User: The target is ribonuclease VapC from Actinomycetes.

Target sequence: MSSALLDTSALINAVDADAVEELPFDRLFISSLSYAELRLGLVTARDVRTLRQRSRRIESIERSFGRGLPFDDACALEYEQLVQLSVDHGLSARSHTVDRMIAAVAVAHEIPLVTSNGSDVRGLESVLDIVVL

Starting nanobody, numbered sequentially: QVQLVESGGGLVQAGGSLRLSCAASGFTGSIYSAAWYRQAPGKEREWVAAINISSGRTRYADSVKGRFTISRDNAKNTVYLQMNSLKPEDTAVYYCNVLVLDNRPGARKYWGQGTQVTVSA

Predicted complex (target, then binder):
């Protein structure tokens, strides 16, 4: 039985395209951090139409995936390693913070990360299986 | 426990039609989507068609588009694949799956045992 964690980019793209079931994994997780990012989009919406669209997307995702995997102490430990790897590859320690935290959730659970944007997780391939959509 | 039972496979001549059924039972969550896959001998399992239960939107692999139609009957928890204009290349074991949300984190796929479709020249 294969499992994977979708980051926020892959989650939005797969849901919007009705392509979640095409992903080659038997169990699909999301992180609570992705819900936080989606809810940030409610605060930053500039008009009522955008707010309604983003709210409907969150509701659809909640019905589809339920609760996200939490960012806990084990994830925090893995996060340190991921930031170190990023710095070793010449990237800023302060960039892509949420993306790296989500990646830490995947590392802590020993499952692949699915992303639509491989550049956000560049340098992590030695400790994390990354599937780019 | 969740069970998927496929039926409707068989032997058919090229150009013919078959209708596959997949009956789902034993689940307590909700079905997000259903799909059909197929696997020919010596080949990898490939996706054929899918339906999103909430939106009703359907998707098809290019190789079957225009010939196959996926549908569902909500009252019976059953998914169908109508296969028309069958070709010998469609010969395979056909599997249904459903993606289910239960009370635990993560959406989970359940697979049927498969039904054989054989298309003779």
């Amino acid at each position: 039985m294969s499992s994977a964690l979708l980051d926020t980019s892959a989650l939005i793209n797969a849901v919007d395209a009705d392509a979640v079931e095409e992903l080659p994994f038997d169990r699909l997780f999301i992180s609570s951090l992705s819900y936080a990012e989606l809810r940030l989009g409610l605060v930053t919406a500039r008009d009522v139409r955008t707010l309604r669209q983003r709210s409907r997307r969150i509701e659809s995702i909640e019905r589809s995936f339920g609760r996200g995997l939490p960012f806990d102490d084990a994830c925090a430990l893995e996060y340190e390693q991921l930031v170190q790897l990023s710095v070793d590859h010449g990237l800023s320690a302060r960039s892509h913070t949420v993306d790296r935290m989500i990646a830490a959730v995947a590392v802590a659970h020993e499952i692949p990360l699915v992303t639509s944007n491989g550049s956000d997780v560049r340098g992590l391939e030695s400790v994390l299986d990354i599937v780019v959509l | 426990q969740v069970q998927l039972v496929e039926s409707g496979g068989g032997l058919v001549q090229a150009g013919g039609s078959l209708r596959l059924s997949c009956a789902a039972s034993g689940f307590t969550g909700s079905i997000y989507s259903a799909a059909w896959y197929r696997q020919a001998p010596g080949k990898e399992r490939e996706w054929v068609a899918a339906i999103n239960i909430s939106s009703g939107r359907t998707r098809y692999a290019d190789s079957v588009k225009g010939r196959f139609t996926i549908s569902r009957d909500n009252a019976k928890n059953t998914v169908y694949l109508q296969m028309n204009s069958l070709k010998p290349e469609d010969t395979a074991v056909y599997y249904c799956n459903v993606l289910v949300l239960d009370n635990r984190p993560g959406a989970r796929k359940y697979w049927g045992q498969g039904t054989q479709v054989t298309v003779s020249a």

Reply: All structures and binding changes here are computed from each variant's modelled interface, not measured.

User: What does D102→E/P105→I do in the nanobody's CDR3?

Reply: Predicted affinity rises, making this the baseline. I105 packs against target F29, which proline only grazed, and forms a backbone hydrogen bond to target R27. Binder R104 and G106 gain backbone bonds with target R67 and F65, while E102 merely brushes R27. Removing proline may free the loop to pair up, though neither mutation is isolated.

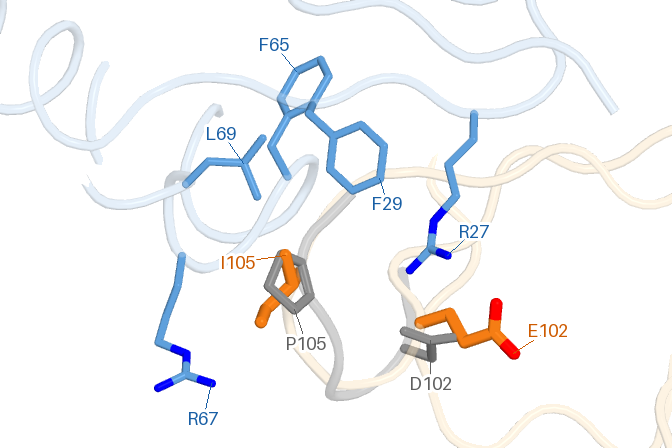
P105→I/D102→E near target R27, F29 and R67, with old side chains gray, new ones orange and target residues blue. Throughout, dashed lines are the polar contacts of just the one model drawn; a bond that most other predictions lack is treated as absent in the text.

User: Next, R59→N in CDR2 with L99→V in CDR3?

Reply: Predicted affinity falls sharply, and no reliable binding pose emerges. Asparagine cannot reproduce R59's salt bridge to target E22, and valine may be too short to reach target V20 as L99 does. Either could be responsible.

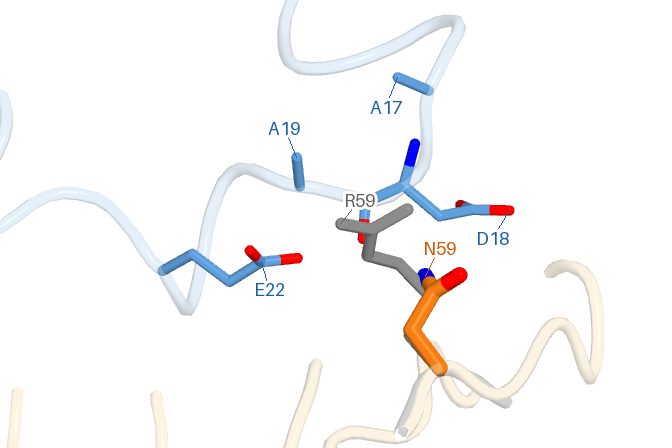
R59→N overlaid on the baseline pose, near target D18, A19 and E22.

User: How about Y32→M/S54→D/V100→T/I105→R, across all three CDRs?

Reply: This ranks higher and becomes the baseline. Previously unengaged, position 54 now forms a salt bridge with target R63, and binder E102 forms one with target R27. R105 keeps target F29 and adds R67 and L69, despite sharing R67's charge. M32 trades target V20 for R63; T100 makes no lasting contact. The new charge pairs plausibly contribute.

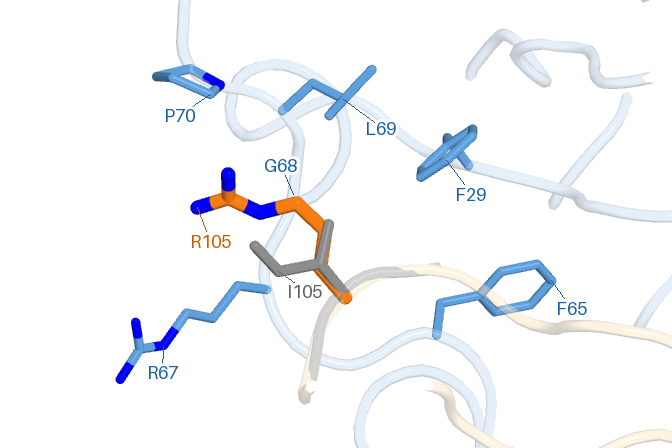
I105→R beside target F29, R67 and L69.

User: And A35→T/D54→S/L99→V/R108→V?

Reply: It ranks far lower. S54 still touches target R63 but cannot form the salt bridge. V99 loses target V20, V108 loses target M1, and both T35 and V99 only skim target E21. Binder S33 also loses its hydrogen bond to E21, suggesting a loosened grip on that helix.

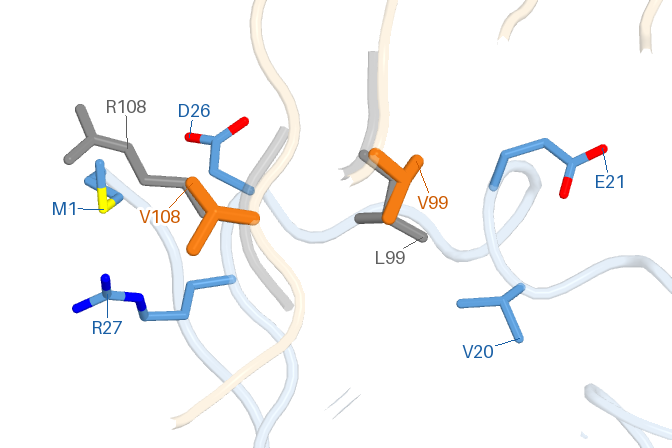
R108→V/L99→V near target M1, V20, E21 and R27.

User: What happens with L99→I/E102→Y/A107→F/K109→R, all in CDR3?

Reply: Predicted affinity drops steeply, without a credible pose. In the baseline, K109 hydrogen-bonds to the backbone of target E21 and L23, and A107 lies against target F65. Larger side chains may not fit there, and tyrosine cannot replace E102's salt bridge.

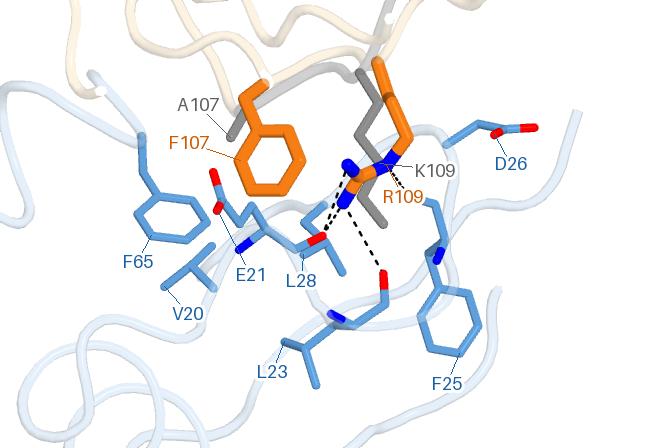
K109→R/A107→F near target E21, L23, D26 and F65.

User: What about E102→R/R104→T/R108→E?

Reply: The ranking barely moves, so the baseline stays. The salt bridge to target R27 passes from position 102 to 108, so the charge swaps may offset each other. T104 keeps the backbone bond to target R67, although framework W111 loses its hydrogen bond to target D26.

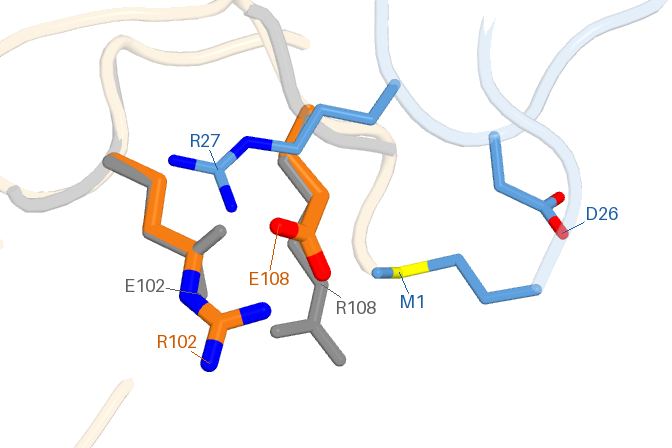
R108→E/E102→R near target M1, D26 and R27.

User: And M32→Y in CDR1 with N103→G in CDR3?

Reply: The pair ranks much lower. Y32 gives up target R63 but reaches V20 and hydrogen-bonds to D18. Meanwhile, binder R104 loses its backbone bond to target R67, and R105 leaves target F29. N103 had no stable contact, so glycine might act by loosening the loop.

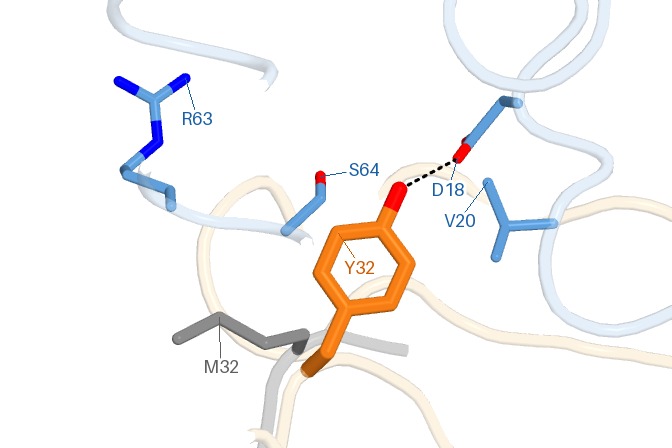
M32→Y among target D18, V20, R63 and S64.

User: How does A50→V in CDR2 fare with N97→F in CDR3?

Reply: Predicted affinity falls. Both new side chains press against target E21, which the old ones only grazed, but binder A35 loses E21 and framework W47 loses target E22. Greasy bulk probably suits this charged spot poorly.

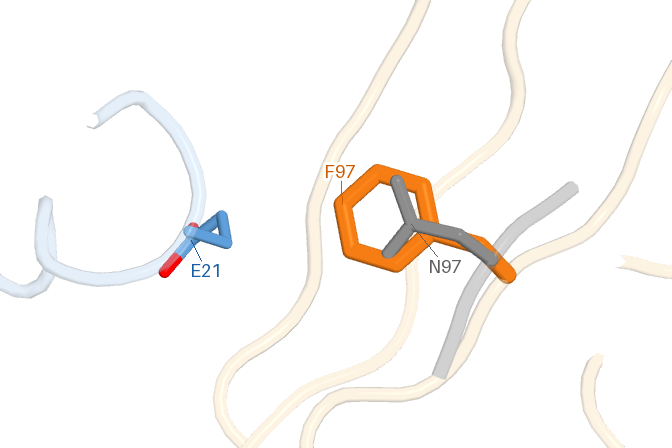
N97→F beside target E21.

User: Then S33→I/V98→P/L101→I/R108→N?

Reply: This ranks far lower, with no dependable pose. Isoleucine cannot make S33's side-chain hydrogen bond to target E21, and its branching might disturb L101's fit against target F65 and G66. Proline could also distort the base of CDR3.

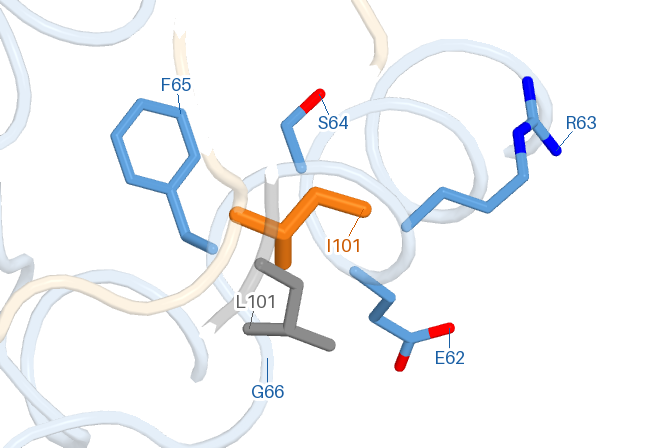
L101→I overlaid on the baseline pose, near target F65 and G66.

User: What comes of R105→W/A107→R/K109→N?

Reply: Predicted affinity falls heavily, and the model cannot place the binder with confidence. Asparagine likely lacks K109's reach to the target backbone at E21 and L23, while arginine may crowd A107's spot against target F65. Tryptophan's part cannot be separated out.

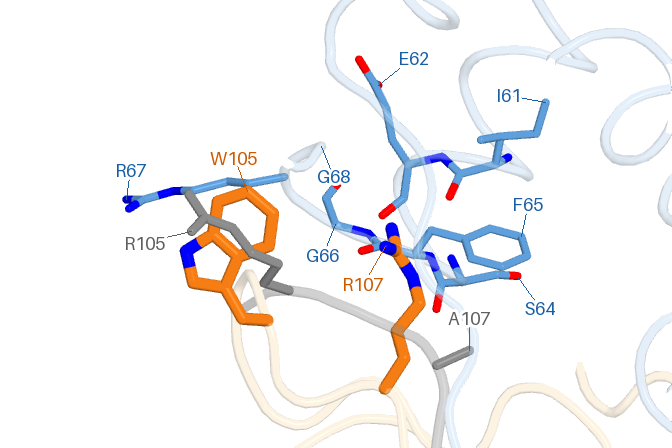
R105→W/A107→R overlaid on the baseline pose, near target F65, G66 and R67.

User: And D54→N/N97→T/E102→D/G106→L?

Reply: The variant ranks much lower and has no convincing pose. N54 lacks the charge that paired with target R63, and D102 shortens the reach toward target R27. G106 bonds to target F65 backbone to backbone, an approach that leucine may obstruct.

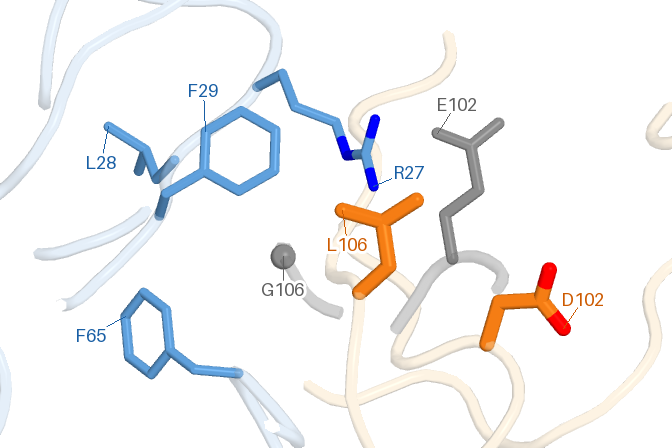
G106→L/E102→D overlaid on the baseline pose, near target R27 and F65.

User: What about M32→D/A34→R/A35→N in CDR1, plus R105→W?

Reply: There is a large fall in predicted affinity. D32 replaces packing against target R63 and S64 with a hydrogen bond to S64, R34 finds no partner, and N35 stays against target E21. W105 shifts from target F29 toward G68 and P70. Binder R57 also loses its salt bridge to target D18, perhaps because the altered CDR1 disturbs CDR2.

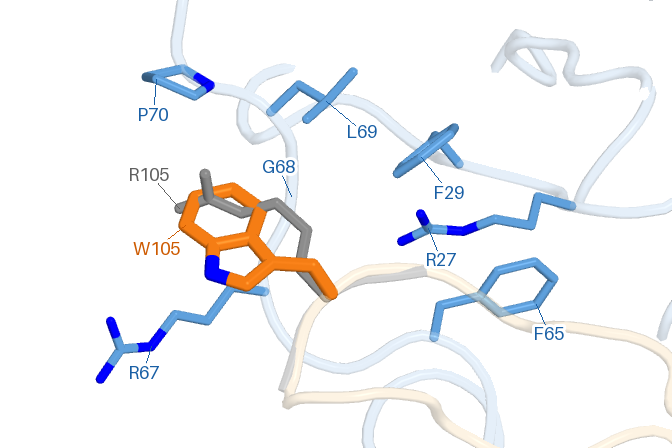
R105→W near target F29, R67, G68 and P70.

User: How does A50→W/R104→K/R108→K do?

Reply: It ranks far lower. The lysines keep contact with target R67 and R27, though M1 is lost. W50 reaches target D18 and hydrogen-bonds to E21, but binder N52 and A35 lose their respective holds on those residues. As with valine, extra bulk at 50 seems to displace neighbours.

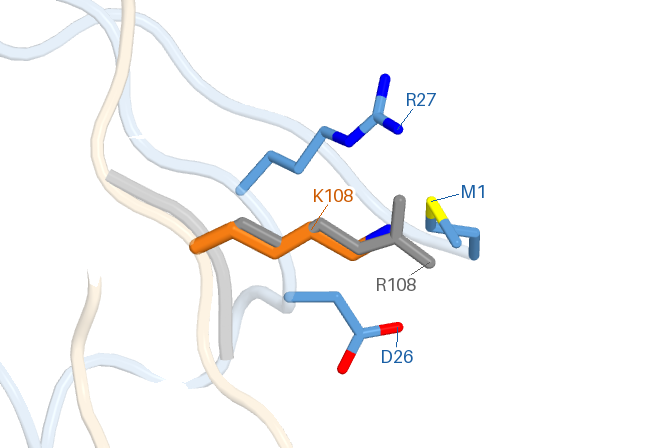
R108→K near target M1, D26 and R27.

User: And G29→Y/I31→P/M32→Y, all in CDR1?

Reply: Predicted affinity rises, and this becomes the baseline. Positions 29 and 31 have no lasting target contact before or after, and Y32 keeps target S64 while losing R63. The contacts do not explain the gain; replacing glycine and adding proline might stiffen the loop favorably. Y32 is evidently acceptable in this setting.

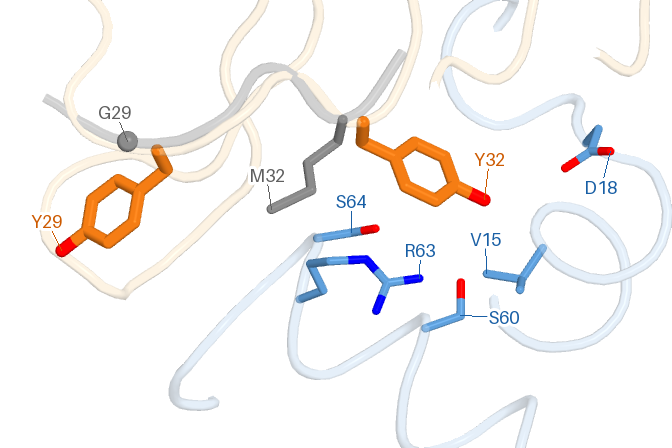
M32→Y/G29→Y near target D18, R63 and S64.

User: What does S33→Y/R105→H/G106→K/A107→D do?

Reply: The ranking plunges, and no trustworthy pose remains. Small residues give way to larger ones at close contacts: S33 at target E21, and G106 and A107 at target F65 and L28. Crowding is plausible, and histidine may also cover less of target F29 and L69 than R105 does.

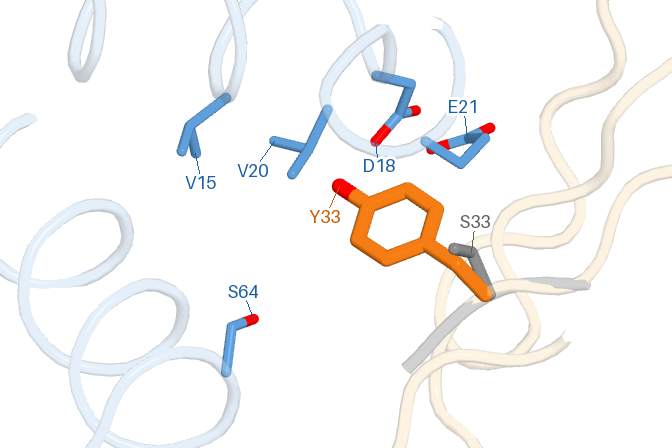
S33→Y overlaid on the baseline pose, near target D18, V20 and E21.

User: How about S55→T in CDR2 with R104→V/R105→W?

Reply: Predicted affinity holds about level, leaving the baseline in place. T55 just brushes target D18, V104 retains the backbone bond to target R67, and W105 exchanges target F29 for G68 and P70. Tryptophan is tolerated here, which suggests that its companion mutations drove the earlier falls.

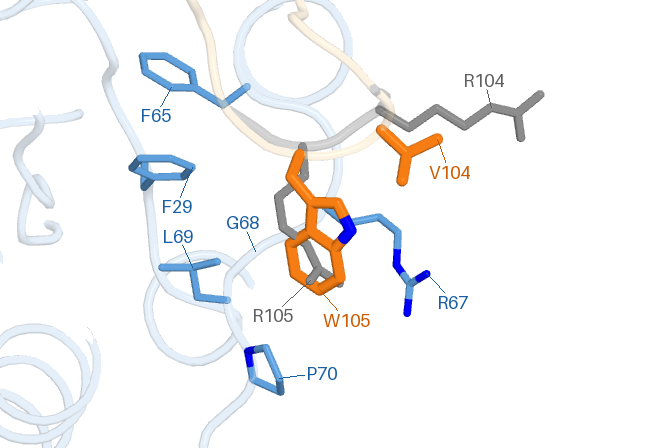
R105→W/R104→V near target F29, R67, L69 and P70.

User: And N103→G/R104→V?

Reply: It ranks about the same, so the baseline stands. Position 103 remains unengaged and V104 keeps the backbone bond to target R67, though binder R105 loses target L69. Glycine's harmlessness here suggests that the earlier fall with M32→Y depended on the surrounding sequence.

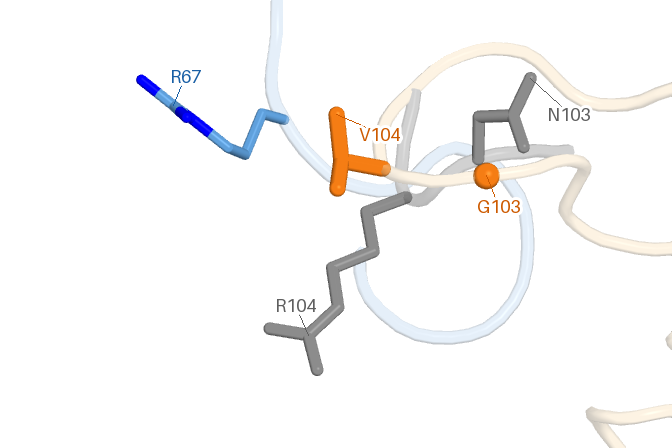
R104→V/N103→G beside target R67.

User: Which design is best overall?

Reply: The baseline from round 14, which carries G29→Y/I31→P/S54→D/V100→T/D102→E/P105→R. It ranks far above the start, with a confidently predicted interface.

Final sequence: QVQLVESGGGLVQAGGSLRLSCAASGFTYSPYSAAWYRQAPGKEREWVAAINIDSGRTRYADSVKGRFTISRDNAKNTVYLQMNSLKPEDTAVYYCNVLTLENRRGARKYWGQGTQVTVSA

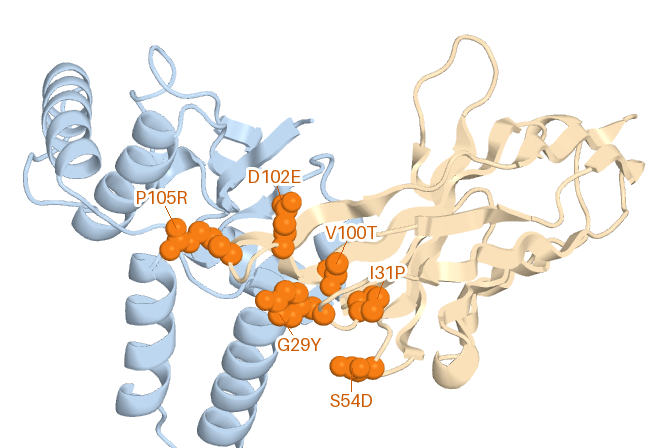
The final complex, target pale blue and binder pale orange, with side chains that differ from the start as orange spheres.

User: What does this target want from a binder?

Reply: The predictions favor a CDR3 that pairs backbones with the target: binder 104 with R67, G106 with F65, A107 with L28 and K109 with D26. Position 104 accepts several side chains, while 105 suits a large one lying across the target's R67 loop. They also favor keeping lysine at 109 to reach the target backbone, and leucines at 99 and 101 against target V20 and F65.

Around target E21, the preference is for small binder residues, S33, A35 and A50, with framework Y37 bonding to its backbone. Complementary charges surround this core: binder R57 and R59 meet target D18 and E22, while D54 and an acid at 102 or 108 meet target R63 and R27.

Avoid bulk at binder 33, 35, 50, 106 and 107, replacing L99 or K109, and neutralizing D54 or R59. Those mutations always came in combinations, so each warning is an inference from the variants that rank lower.